The target is an HPt domain-containing protein.

Target sequence: MTNSISTENAGTWRLIEPEKVLDMAVNDVEFLTELIDLFSALAPEQIQEIQHAIDSYDAELLSGVAHAFKGMVGNYTQAGPYPLLQSLENDGKSAELEGCRVKFNSLEREVAELLTELETLKTQVSQSL

Starting minibinder sequence: SEEFKKKVRALAFIIAQLSYSIGSAAEGGSDEMLKELVRLLGKAQRILARVVEEDIEEERRAQ

Predicted starting complex, target first:
Amino acid sequence: MTNSISTENAGTWRLIEPEKVLDMAVNDVEFLTELIDLFSALAPEQIQEIQHAIDSYDAELLSGVAHAFKGMVGNYTQAGPYPLLQSLENDGKSAELEGCRVKFNSLEREVAELLTELETLKTQVSQSL
Amino acid sequence: SEEFKKKVRALAFIIAQLSYSIGSAAEGGSDEMLKELVRLLGKAQRILARVVEEDIEEERRAQ
């Protein structure tokens, strides 16, 4: 049994809305590709800084890095990693870091999913040129 | 127009984030990353200028 193509397309996008992401880049495919590549290059460093802040019990660093990364993620989604980063930012502001490790583990998974969706979009828009 | 303002808001947000990333890269990033960020900022500015030109042309046609 083979699934219909529309069923596969309907289940592809859990975090991003391709039309909104293209609109954000003013429908300039080359620009969008460069923004996605930049985000992919920066995301591991942001995740590492969040991990460092949690491991060091540095609440001010946690709040600052979570805030900055939330802004970057917000270009692409308000789901998945976005609310986790908001929660980590709030934990840093209140200096209540209990439970941050669980949130961080979820953040790693959600960022990996976001990166996967962005790579798929990048490939699709490049083929549509 | 509302479409014009929407495009300007999106580009302004991107430009602000690029500017923040340039500051971070200048403090601890590689020269290669810094140069790429500055190039992308320049591209964002050129796209914004194009958006303004397109809006001016649309207003002329609607006169």

All structures here are computer models, and every effect on binding is predicted from them, not measured.

Does a variant with A to L at position 10 and R to Y at position 39 match, exceed or fall short of the starting binder, the first template? Its predicted binding falls short. In the template, A10 on helix 1 rests against target M24, and R39 on helix 2 forms a salt bridge with target E34. The variant cannot be placed reliably, so crowding by leucine and loss of the charge pair are only possible causes.

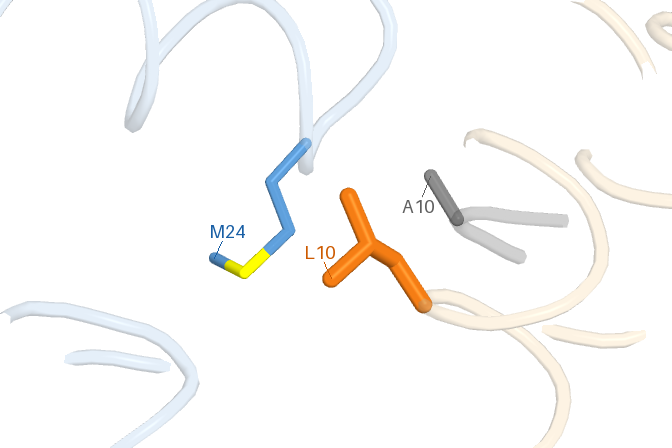
A to L at position 10 beside target M24, with the old side chain gray, the new one orange and target residues blue. In every panel, a dashed line is a polar contact in that particular model; the description keeps to bonds found in a majority of the models.

What is the effect of R to N at position 39 with R to G at position 50? Unfavourable: predicted binding suffers. The template's arginines pair with target E34 and D28, respectively. Removing both positive charges plausibly weakens attraction to this acidic patch, although the variant's position on the target is uncertain.

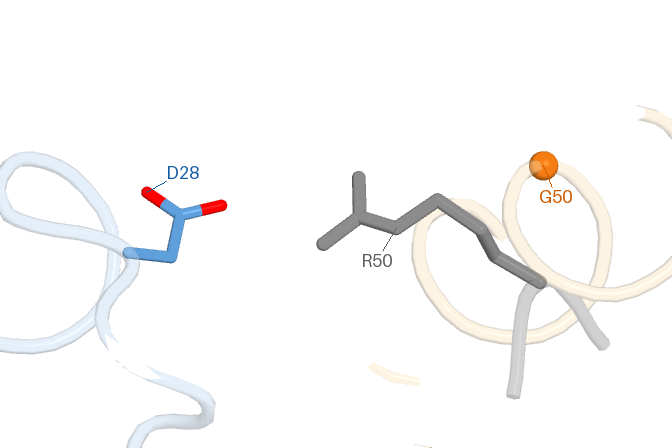
R to G at position 50, beside target D28.

What happens when the binder carries R to K at position 39 and L to A at position 40? Predicted binding stays about level, and the template stands. Lysine keeps the charge but not the steady bridge to target E34. Binder L40 lay against target E34 and L38, whereas alanine only grazes target F31 and L38. A new contact between binder M33 and target A41 may offset these losses.

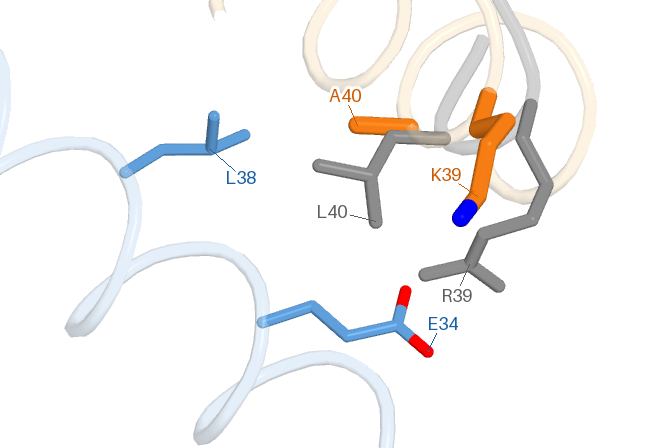
R to K at position 39 and L to A at position 40, with target E34 and L38.

F to I at position 13: keep or toss? Either, since modelled binding hardly changes; the template keeps F13. Both hydrophobic side chains merely brush target N75 from helix 1, which suggests that neither contributes much.

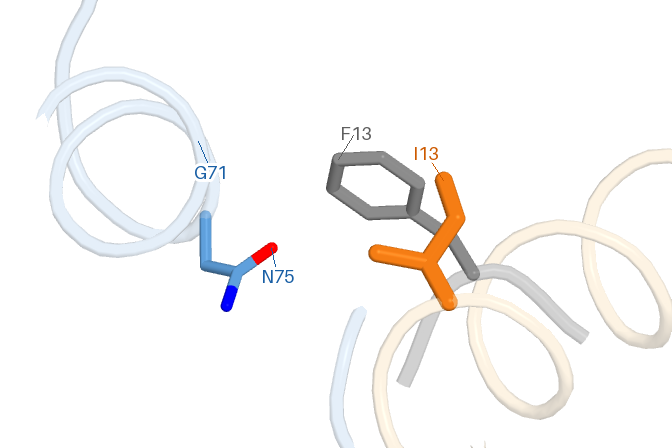
F to I at position 13, near target G71 and N75.

Does L to E at position 11 retain, exceed or fall short of the template's binding? It is predicted to fall far short. Binder L11 sits against V26 in a target loop. No dependable pose emerges for the variant, but pressing a charged group against valine would likely strip it of water without supplying a polar partner.

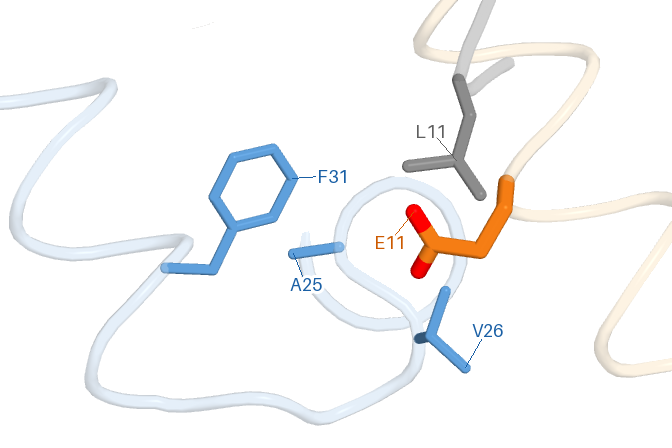
L to E at position 11, with target A25, V26 and F31.

How does I to F at position 47 affect binding? Unfavourably: computed binding weakens. On helix 2, binder I47 nestles against target V26 and F31. The larger, rigid phenyl ring may fit poorly there, though the modelled complex is too uncertain to show it.

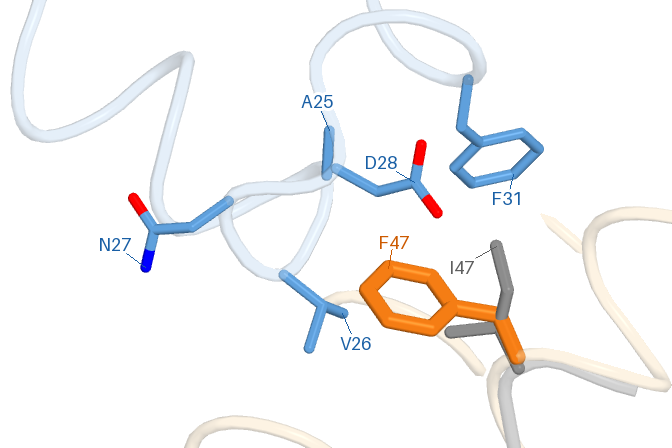
I to F at position 47, laid onto the template's pose, with target A25, V26, N27, D28 and F31.

What happens with S to H at position 21 alongside I to F at position 47? Binding is expected to deteriorate. In the template, S21 lightly touches target L42, and I47 meets target V26 and F31; the variant has no trustworthy placement. Phenylalanine is already unfavourable alone, so this says little about histidine.

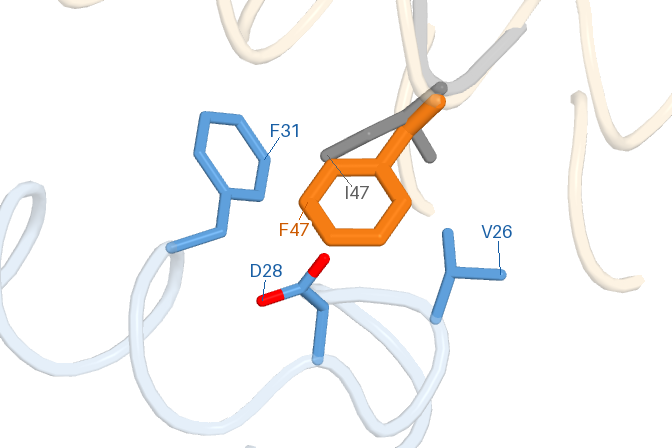
I to F at position 47 in this variant, laid onto the template's pose near target V26, D28 and F31.

K to M at position 7 with K to V at position 43: keep or toss? Toss; predicted binding worsens sharply. Binder K7 leans on target V26, while binder K43 bridges target E30 and E34 and lies against target F31. Valine has neither the reach nor the charge for that double role. This could explain the drop, but the pose is unresolved and neither replacement is tested alone.

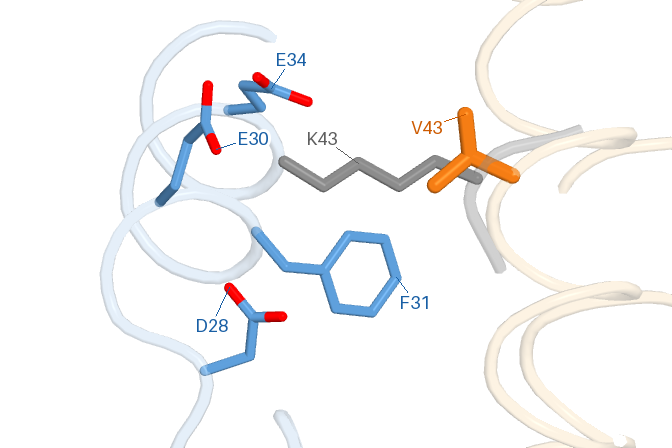
K to V at position 43, laid onto the template's pose, with target D28, E30, F31 and E34.

Does L to I at position 37 match, beat or trail the template? It roughly matches it in predicted binding and is not carried forward. Both isomers reach target L38 from helix 2, and binder M33 picks up target A41. The site appears to accept either branching pattern.

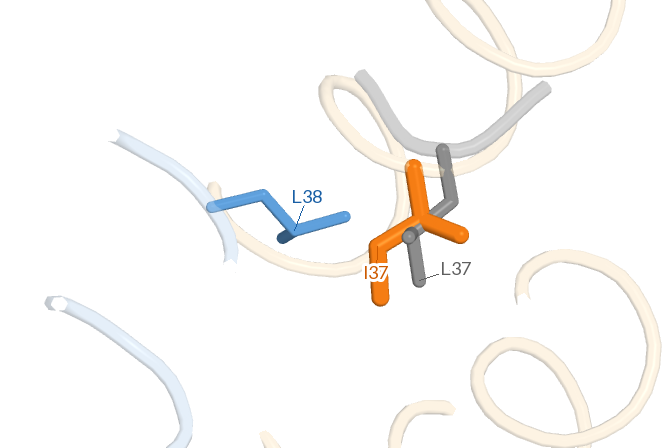
L to I at position 37, beside target L38.

What is the effect of G to K at position 28 with S to D at position 30? Favourable: predicted binding improves, and this variant becomes the template. Neither original residue holds a steady contact. Binder K28 now reaches from helix 1 to form a salt bridge with target E45, while D30, in the binder's loop, remains unengaged. Elsewhere, binder Q17 loses its hydrogen bond to target N75, and binder R50 its bridge to target D28. The new charge pair may outweigh those losses, but the credit belongs to the two replacements together.

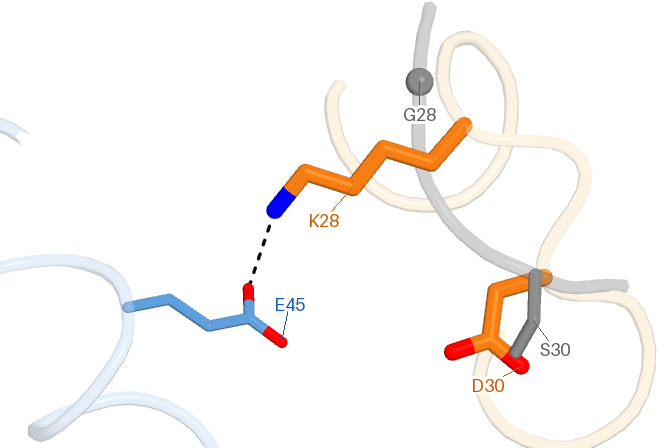
G to K at position 28 and S to D at position 30, with target E45.

What happens when the binder carries I to H at position 47? Modelled binding stays about level, so I47 remains. In this template the isoleucine contacts only target F31. Histidine touches target V26, D28 and F31 and hydrogen bonds to that aspartate. Its smaller, polar ring may suit the site better than phenylalanine did in the earlier template, yet the added contacts bring no clear gain.

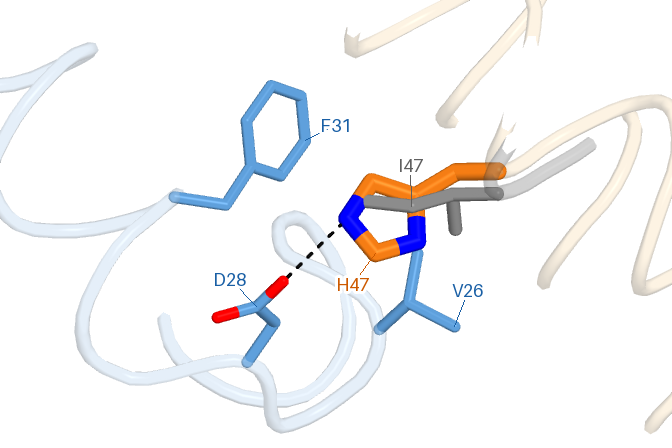
I to H at position 47, with target V26, D28 and F31.

K to R at position 43: keep or toss? Toss; computed binding worsens. Arginine preserves lysine's bridges to target E30 and E34 and its contact with target F31, while adding a bridge to target D28 and packing against target E30. These contacts do not explain the decline, a reminder that a busier interface need not be a better one.

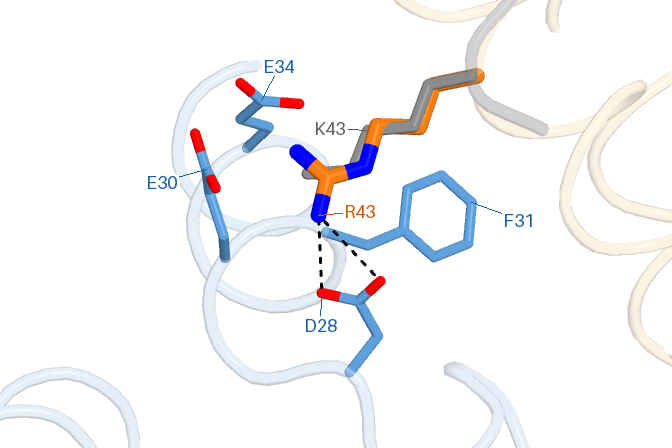
K to R at position 43, among target D28, E30, F31 and E34.

Does A to G at position 44 retain, exceed or fall short of the template's binding? It is predicted to retain it, more or less, and the template keeps A44. Alanine's methyl group rests on target F31, which glycine scarcely reaches, so this small contact seems dispensable.

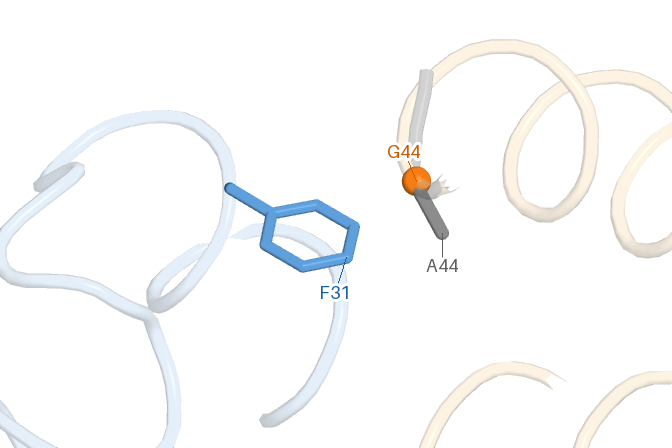
A to G at position 44, beside target F31.

How does F to R at position 13 affect binding? Very favourably: predicted binding improves greatly, and R13 joins the template. Like phenylalanine, arginine only skims target N75, but binder Q17 regains its hydrogen bond to that residue. Since isoleucine made no difference here, the benefit may come from placing a positive, water-friendly side chain at the rim of the interface. The direct contacts do not account for the size of the gain.

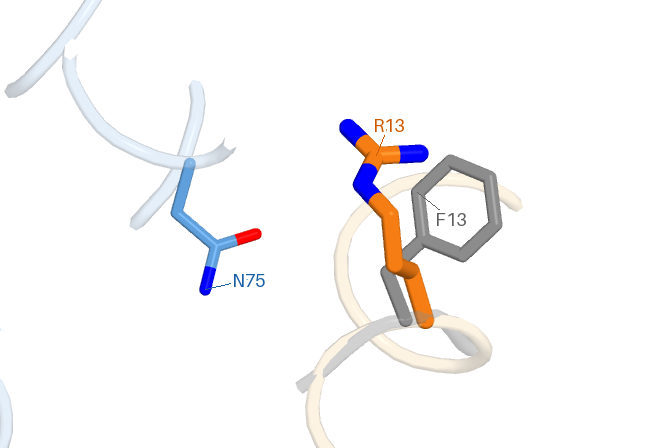
F to R at position 13, near target N75.

What happens with L to S at position 40? Binding is predicted to deteriorate. The template's L40 fits against target F31, E34 and L38. With serine, the binder settles into a different pose, and the residue makes only glancing contact with target L38 and L42. Alanine was tolerated here in an earlier paired variant, so serine's polarity or weaker preference for helices may matter more than its size.

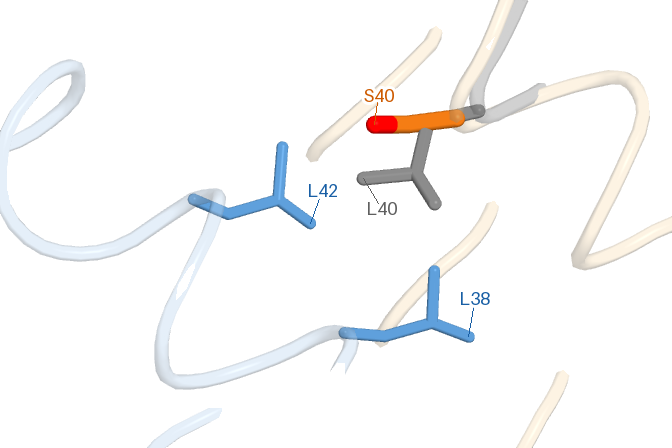
L to S at position 40, with the template laid onto the variant's pose near target L38 and L42.

R to Y at position 13 with M to I at position 33: keep or toss? Toss; modelled binding worsens. Tyrosine gives up arginine's faint touch on target N75, while isoleucine on helix 2 meets target L42 as methionine did. Losing R13 is a likely cause given its earlier benefit, though a cost at position 33 cannot be excluded.

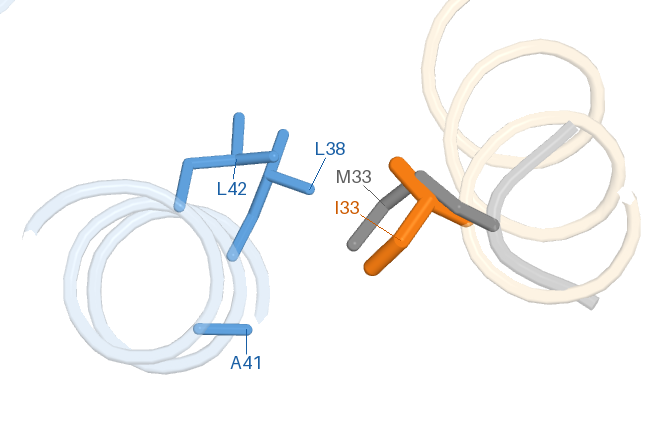
M to I at position 33, with target L38, A41 and L42.

Does R to M at position 39 match, beat or trail the template? It trails in predicted binding. Binder R39 pairs with target E34, whereas the uncharged methionine finds no lasting partner. Lysine also lost that bridge, yet its paired variant held level, so positive charge here may count for more than one fixed salt bridge.

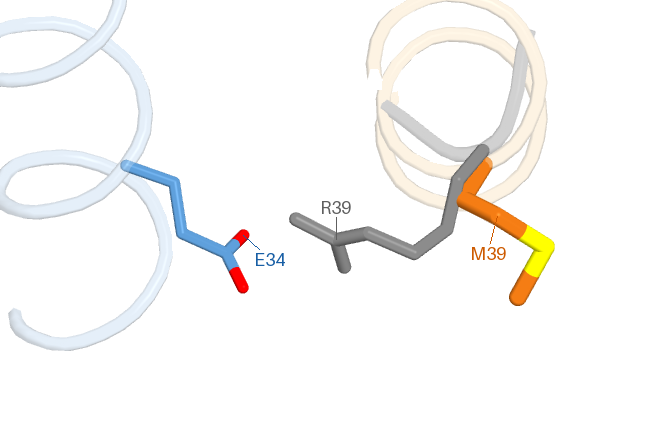
R to M at position 39, beside target E34.

What is the effect of S to Y at position 21? Favourable: computed binding improves, and the replacement is kept. Serine hardly reaches target L42 and M72. Tyrosine extends from helix 1 to lie against target L42, Q46 and M72, and hydrogen bonds to target Q46 and the backbone of target A68. Its ring probably fills vacant space while its hydroxyl finds polar partners. Binder M33 also gains contact with target A41, although binder K28 lets go of target E45.

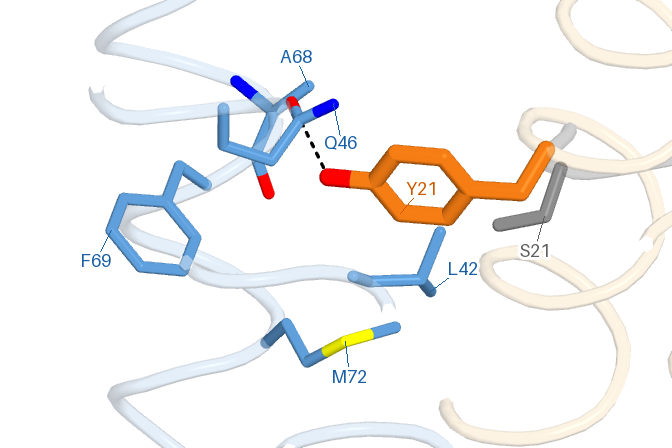
S to Y at position 21, with target L42, Q46, A68, F69 and M72.

This last variant is the best overall and is predicted to bind far better than the starting binder. It carries F to R at position 13, S to Y at position 21, G to K at position 28 and S to D at position 30.

Final sequence: SEEFKKKVRALARIIAQLSYYIGSAAEKGDDEMLKELVRLLGKAQRILARVVEEDIEEERRAQ

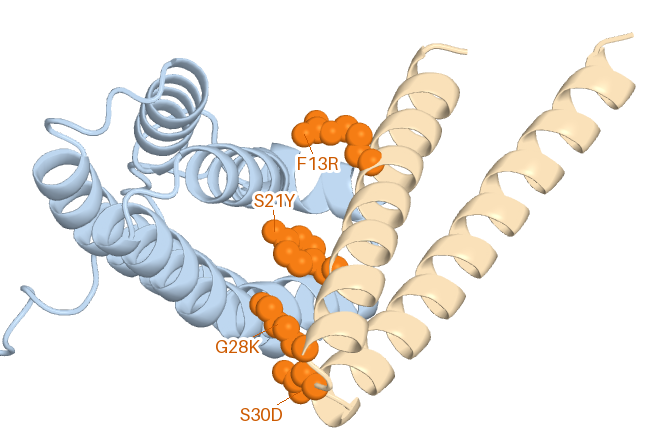
The final complex, with the target pale blue, the binder pale orange and side chains that differ from the start as orange spheres.

The predictions favour a binder that covers the target's hydrophobic surface with both helices. On helix 1, binder A10, L11 and I14 together cover target M24, V26, F31 and L35. On helix 2, binder M33, L37, L40 and I47 meet target A41, L42, L38, F31 and V26. Nonpolar side chains suit this core, with some latitude at positions 37 and 44 and room for histidine at 47. Beside it, binder Y21 combines a large ring with hydrogen bonding, and binder Q17 bonds to target N75 and the backbone of target G71.

Around the core, the predictions favour positive charge: arginine at binder position 13, binder R39 facing target E34, and binder K43 between target E30 and E34. Binder K28 and D30 are favoured as a pair; in the final model the lysine bridges to target E49, although the aspartate lies near the like charge of target E45. The replacements to avoid are glutamate at position 11 and the pairing of methionine at 7 with valine at 43, followed by uncharged residues at 39, serine at 40, arginine at 43 and phenylalanine at 47.